Side-chain substitutions in a minibinder against guanylate kinase

The starting design is a 73-residue minibinder that lays two helices against a mostly helical patch of guanylate kinase from Clostridiaceae. All structures and effects described here come from a prediction model rather than measurement, and real binding may differ.

Target sequence: MIYIITGPSGAGKTLVGEYLKSKGLRELVSHTTRAPRPGEKDGEAYHFVDRETFQSTPKVEESEYAGNLYGVSRAEVDAKLCLGDVVAVTDFRGARSFKKHFGDEVRVIFVDSSVKNLRQRMKKRGDSPENIRRRILHRRNSRETGHRLFADYIVDNNSSIRTLYRKVDQLLRRR

Starting binder sequence: MTPREREFATLEEAMRGFVGELDHARRTGRPLSAGDRDEIAFAAWLVARRMRQLGYPRAAKRHFDRVMEALNA

A model of the two together, with the target as the first chain:
């Protein structure tokens, strides 16, 4: 099974992803054209490749950020899915692309949080009031209604981390 | 208002929002990317499908047709 985590910024996607890894799911490691930072090792956070290699590698999904390419290769998915369940964090377009390539082998988890909790988390991490306002407006656009309807599961992160993990445990038992 | 009626109202608001976003882009001469337009089309299809599941097939068709007209304008 391929678990794809999506949802708005600040909702807790990374927390859900790390929890699923702790439960034994293998993380799908993306390819990137970004140069590794000091201390980063190939195959951990990313497969670091040049643009030619990136472009020649078949992908399930890909995106661009800050002048660099990011994508999950088909080979990464096939190799790890053969060994057990896998997990990745993507945006909506990535989640849609995984469903296109793998159909019913994909479960999309939409991680959400209330406007109040999103605002508090962004303020706590030091985001400016203007940045917080912009992200709240983005969250309320009509496309998010479609994103929630696309998901197989909705997990609301509005309470403790223990409650969040319990909801994820319940989701894994109901597959 | 019942939960079904409340969900339907939310879905109608989303459909009107798609048309509004598309009309704004056309009015300002700043077209949305092909990716953004494809995402809106797919989201509208999902919303229409949910409207049908809730028992509103005529409204689903009406709203979806309006979004597609705005996309092709």
């Amino acid at each position: 099974m391929i678990y794809i985590i999506t949802g708005p910024s600040g909702a807790g996607k990374t927390l859900v992803g790390e929890y699923l890894k702790s439960k034994g799911l293998r993380e799908l490691v993306s390819h990137t054209t970004r140069a590794p930072r000091p201390g980063e090792k190939d195959g951990e956070a990313y497969h670091f490749v040049d643009r030619e290699t990136f472009q020649s590698t078949p992908k399930v999904e890909e995106s661009e950020y800050a002048g660099n390419l990011y994508g999950v290769s088909r080979a990464e998915v096939d190799a790890k899915l053969c060994l057990g369940d896998v997990v990745a964090v993507t945006d909506f377009r990535g989640a849609r692309s995984f469903k296109k390539h793998f159909g019913d082998e994909v479960r999309v988890i939409f991680v959400d949080s209330s406007v109040k909790n999103l605002r508090q988390r962004m303020k706590k991490r030091g985001d400016s009031p203007e940045n917080i306002r912009r992200r709240i407006l983005h969250r309320r656009n009509s496309r998010e209604t479609g994103h929630r309807l696309f998901a197989d599961y909705i997990v609301d992160n509005n309470s403790s981390i223990r409650t969040l993990y319990r909801k994820v445990d319940q989701l894994l038992r109901r597959r | 208002m019942t939960p079904r009626e409340r969900e339907f109202a939310t879905l109608e608001e989303a459909m009107r929002g798609f048309v509004g976003e598309l009309d704004h882009a056309r009015r300002t001469g700043r077209p949305l990317s092909a990716g953004d337009r494809d995402e809106i089309a797919f989201a509208a299809w999902l919303v229409a499908r949910r409207m049908r599941q809730l028992g509103y097939p005529r409204a689903a068709k009406r709203h979806f047709d309006r979004v597609m007209e705005a996309l092709n304008a």

On the binder's first helix, A14 rests on target T145 and hydrogen-bonds through its backbone to target S142. Binder F18 lies against target S142 and R143, and binder E21 forms a salt bridge with R143.

On the second helix, binder D36 and E39 pair with target R93 and R143, and binder D38 with target R96. Binder F42 sits against target F92, R96 and F150, while binder L46 and R50 extend the interface over target G146, L149 and F150. Each variant is built on and compared with the reference, the best design so far, which at first is the starting design.

1. Introducing D38K/F42T into the binder sharply lowers its predicted affinity for the target. In the reference, D38 pairs with target R96 and F42 covers target F92 and F150, but the variant cannot be placed reliably. Lysine may repel the arginine, and threonine offers far less nonpolar surface than a ring. Either could account for the loss.

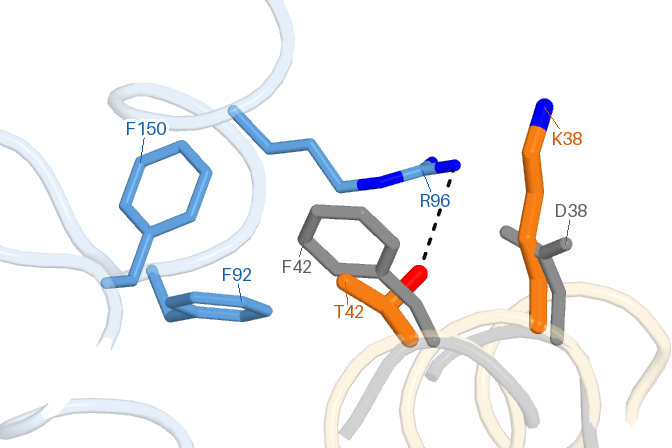
D38K/F42T near target F92, R96 and F150, with old side chains in gray, new ones in orange and target residues in blue. These views use one predicted model apiece and draw its polar contacts as dashes; only those that persist from model to model count as bonds in the text.

2. Carrying E13S, the design is expected to be a much weaker binder than the reference. Binder E13 only grazes target S142, so its contacts do not explain why the variant has no dependable binding position. Serine favors helices less than glutamate does and might unsettle the first helix.

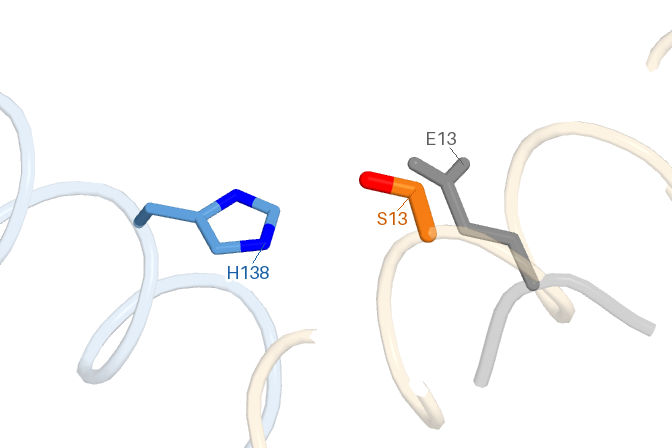
E13S on the binder, shown with target H138.

3. The D36Y change is predicted to hurt binding badly. Binder D36 forms salt bridges with target R93 and R143, and with tyrosine there, no convincing complex emerges. A bulky, neutral ring probably cannot replace a compact negative charge beside these arginines.

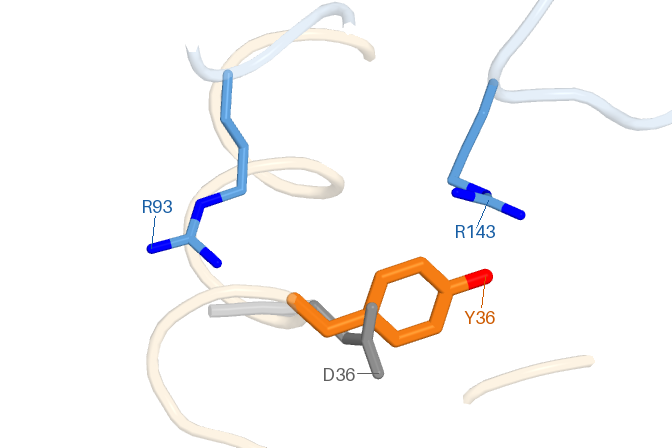
D36Y with target R93 and R143.

4. The modelled grip of the A14I variant on the target loosens greatly. Binder A14 lies against target T145, close enough for its backbone to bond to target S142. The variant's placement is uncertain, but a larger, branched side chain plausibly prevents such a close approach.

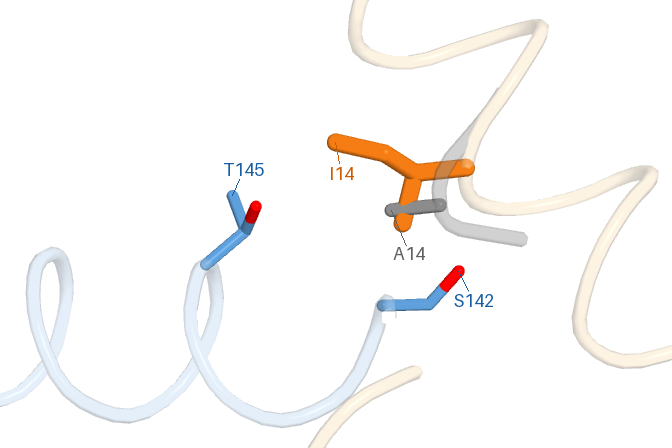
A14I with target S142 and T145.

5. Introducing A14G/R50F into the binder greatly lowers its computed affinity. The pair removes the methyl group that meets target T145 and the long side chain that lies on target L149, and no clear binding mode remains. Glycine may also weaken the helix, and a rigid ring may fit poorly, but the effects cannot be separated.

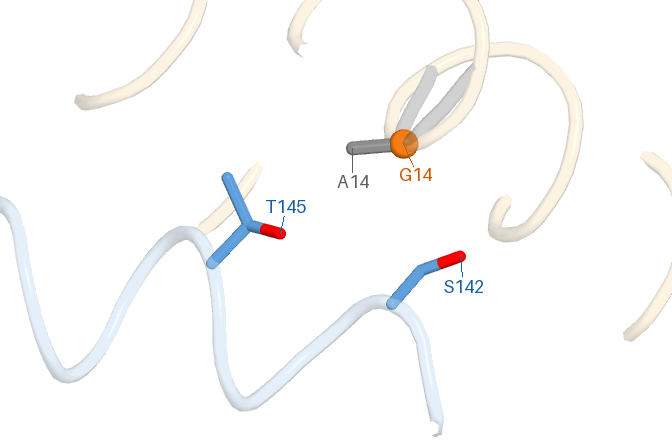
A14G with target S142 and T145, the variant overlaid on the earlier design's pose.

6. Carrying F42H, the design is predicted to bind far more weakly than the reference. Binder F42 nestles among target F92, R96 and F150, whereas the histidine variant finds no settled position. Histidine is smaller and more polar, which suggests that this site needs a hydrophobic surface and that a ring alone is not enough.

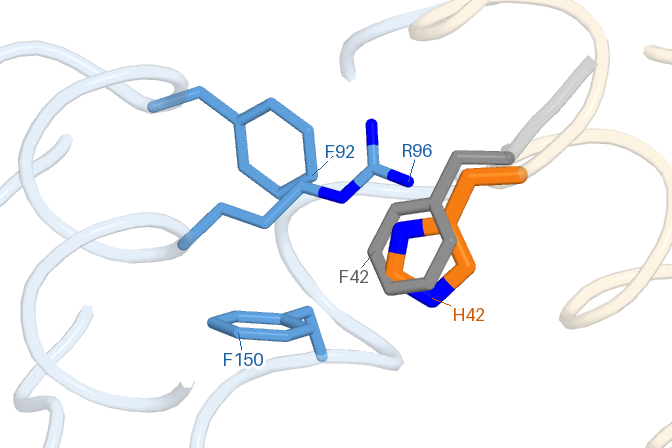
F42H with target F92, R96 and F150.

7. The R30K/W45R change is predicted to help binding. Binder position 30, in a loop, makes no lasting contact with the target before or after. Binder W45 makes none either, while the new R45 sits near the like charge of target R96, and binder L46 loses its contact with target G146. These contacts do not explain the gain, and neither substitution can be credited alone. Both are carried forward in the new reference.

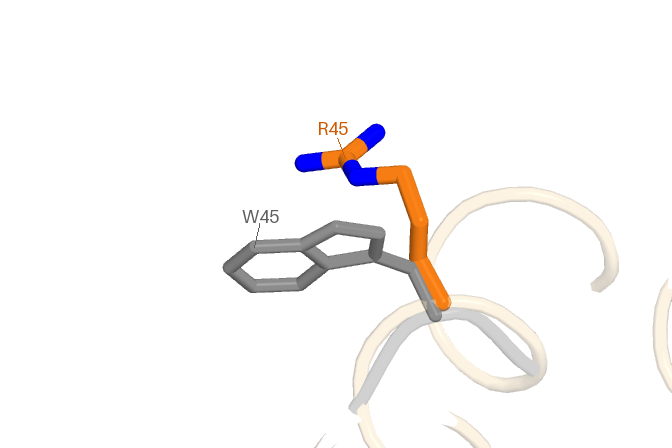
W45R on the binder, with no target residue near enough to draw.

8. The computed grip of the D38V/I40V variant loosens markedly. In the reference, D38 pairs with target R96 and I40 leans on target R143; the variant has no trustworthy placement. One valine removes a charge and the other shortens a nonpolar side chain, so the hold on either arginine may suffer.

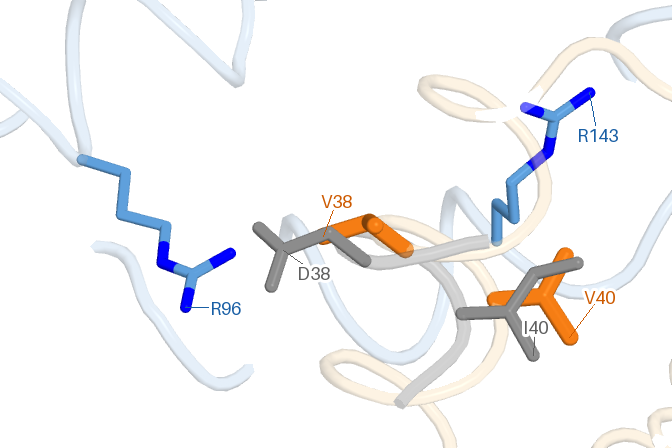
D38V/I40V with target R96 and R143.

9. Introducing T28A into the binder keeps its predicted affinity about the same. Neither threonine nor alanine at this first-helix position steadily touches the target, which probably explains the tolerance. The reference retains T28.

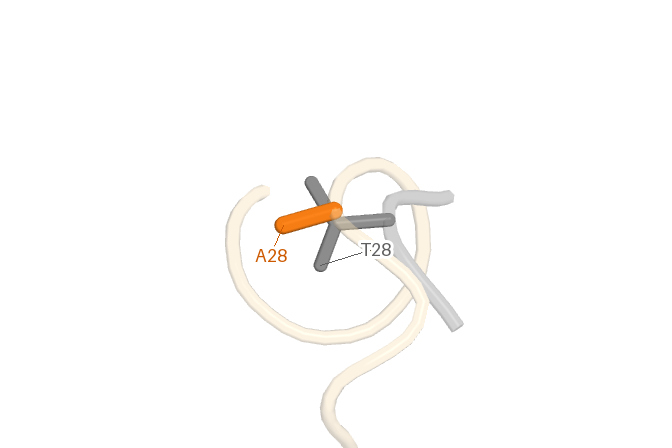
T28A on the binder, with no target residue within drawing range.

10. Carrying R45F, the design is expected to be a weaker binder than the reference. Phenylalanine removes the positive charge near target R96 but gains no stable contact, so the interface offers no clear explanation. Since the earlier tryptophan also belongs to a less favored design, binder position 45 may prefer a polar side chain to an aromatic one with no partner on the target. R45 stays.

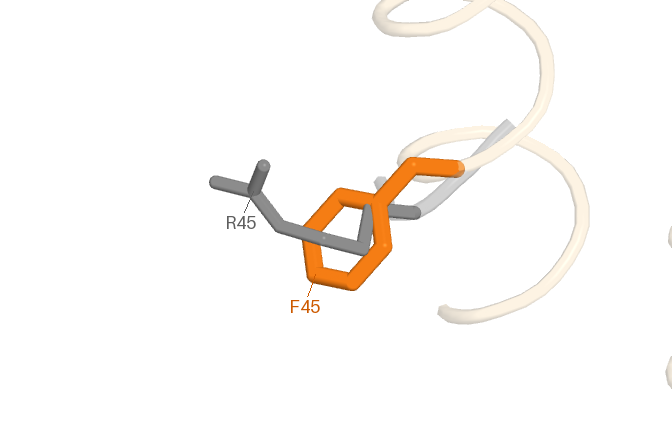
R45F on the binder, with no target residue close enough to show.

11. The G17A/E21D change severely hurts modelled binding. In the reference, G17 just brushes target S142 and E21 forms a salt bridge with target R143, but how the variant sits is unresolved. Aspartate keeps the charge with less reach, and alanine adds a methyl group where space may be tight. Either or both could be responsible.

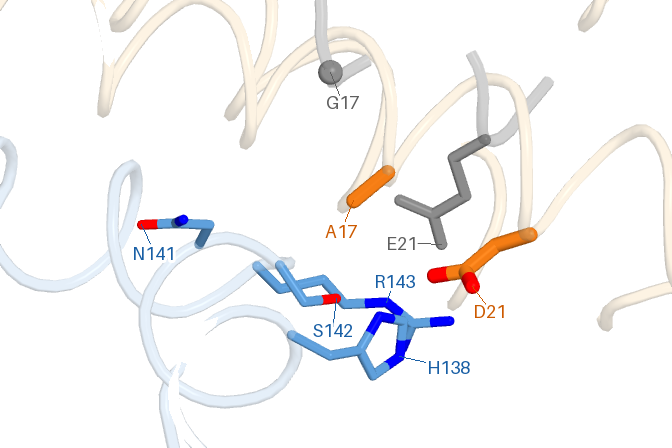
G17A/E21D with target H138, N141, S142 and R143.

12. The grip of the F18I/E21Q variant is predicted to loosen drastically. Both original binder residues engage target R143, F18 through packing and E21 through charge, and the variant yields no credible complex. Glutamine cannot form the salt bridge and isoleucine changes the packing shape, though their shares in the loss are unknown.

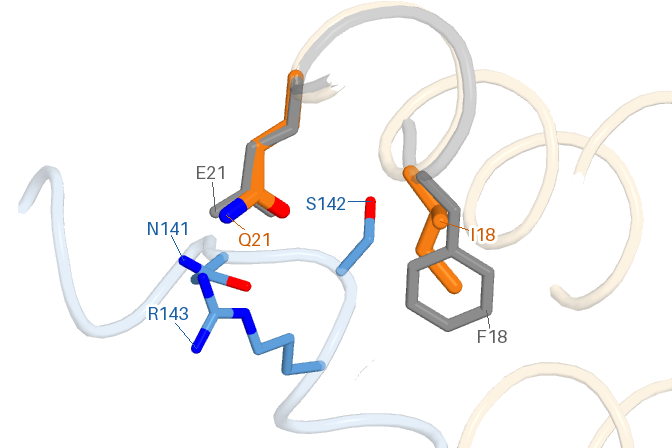
F18I/E21Q with target N141, S142 and R143, the variant overlaid on the earlier design's pose.

13. Introducing A43L into the binder greatly raises its predicted affinity. Binder A43 scarcely reaches target G146, whereas leucine fits against target F92, R143, G146 and H147. The longer nonpolar side chain appears to fill a hollow in the middle of the interface, burying more surface while the surrounding salt bridges remain. This variant becomes the reference, adding L43 to K30 and R45.

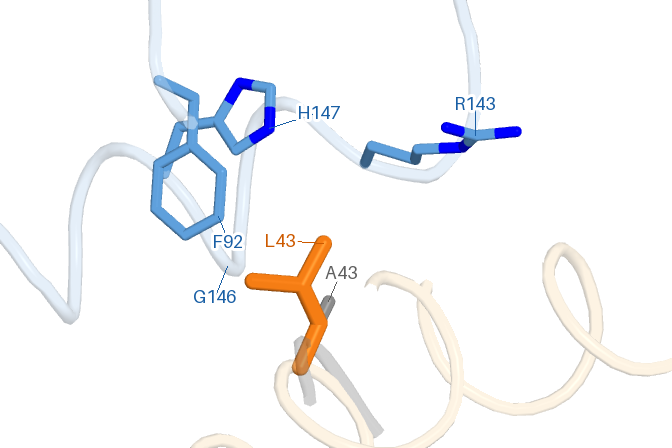
A43L with target F92, R143, G146 and H147.

14. Carrying F18L, the design is expected to bind about as well as the reference. Binder F18 rests on target R143, while leucine rests on target S142 instead. The ring therefore seems dispensable, at least with L43 present. This hints that variant 12 suffers from E21Q or from isoleucine's particular shape. F18 is retained.

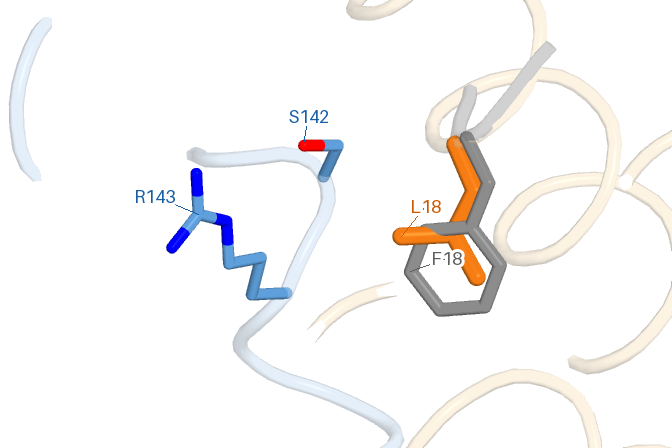
F18L with target S142 and R143.

15. The L46V change is roughly neutral for predicted binding. Binder L46 touches target F150, whereas valine touches target L149, and binder E39 stops packing against target R143. Trading one hydrophobic neighbor for another apparently leaves the balance much the same. The reference keeps L46.

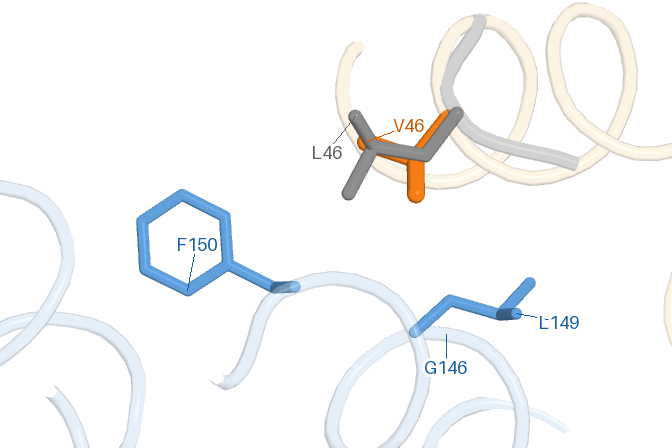
L46V with target G146, L149 and F150.

16. The modelled grip of the R50K variant neither tightens nor loosens appreciably. Arginine and lysine both lie against target L149, probably through the hydrocarbon stretch of their side chains, so the exact charged tip seems to matter little. Binder R50 stays.

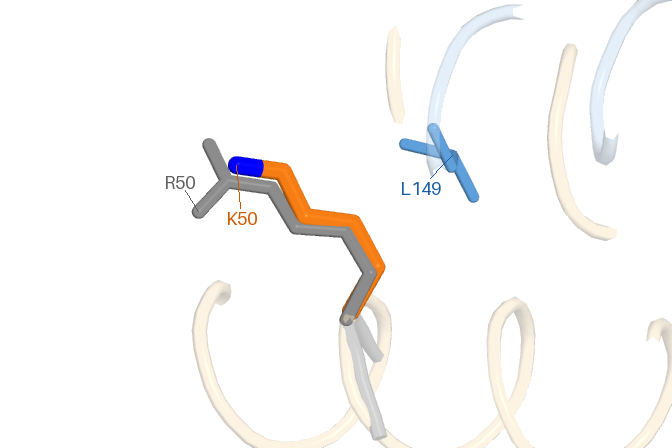
R50K with target L149.

17. Introducing F42R/L46Y into the binder steeply lowers its computed affinity. In the reference, F42 and L46 together cover target F150, and F42 also meets target F92 and R96. The variant has no well-defined position on the target. Arginine brings charge to a largely nonpolar site beside another arginine, and tyrosine may be too bulky, but neither is tested alone.

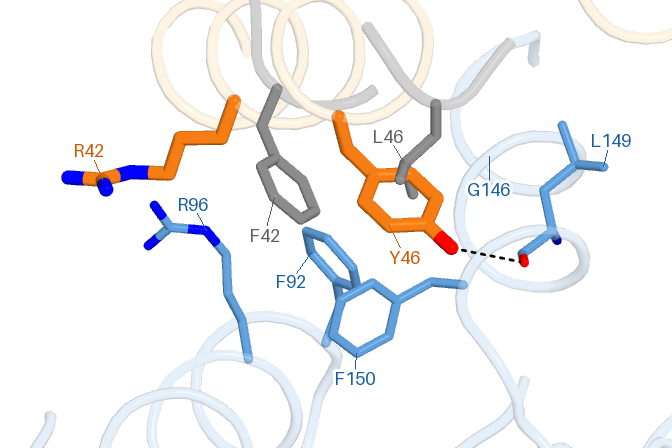
F42R/L46Y with target F92, R96, G146, L149 and F150.

The best design overall is variant 13, which carries R30K/W45R/A43L and is predicted to bind far more strongly than the starting design, with a confidently modelled interface.

Final binder sequence: MTPREREFATLEEAMRGFVGELDHARRTGKPLSAGDRDEIAFLARLVARRMRQLGYPRAAKRHFDRVMEALNA

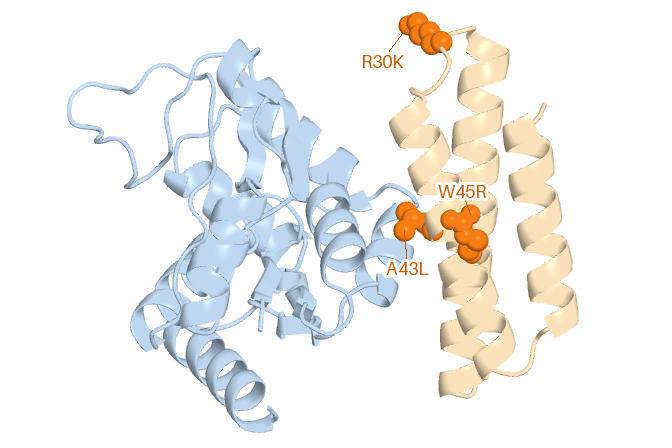
The whole final complex, with the target in pale blue, the binder in pale orange and side chains that differ from the start as orange spheres.

Against this target, the predictions favor a hydrophobic center flanked by acidic side chains. At the center, binder position 42 suits phenylalanine, against target F92 and F150, and position 43 does much better with leucine than alanine, reaching target F92, R143, G146 and H147. Binder E21, D36, D38 and E39 supply negative charge to target R93, R96 and R143. The evidence is most direct for D36, since E21 and D38 change only alongside other residues and E39 is never varied. At binder position 14, next to target T145, a small alanine is favored.

The predictions allow more freedom elsewhere on the binder: phenylalanine or leucine at 18, threonine or alanine at 28, leucine or valine at 46, and arginine or lysine at 50. They argue against removing the interface acids, putting a polar side chain at 42, adding branched bulk at 14, or replacing arginine with phenylalanine at 45. They also disfavor serine at 13, so a position with little target contact is not necessarily free to change.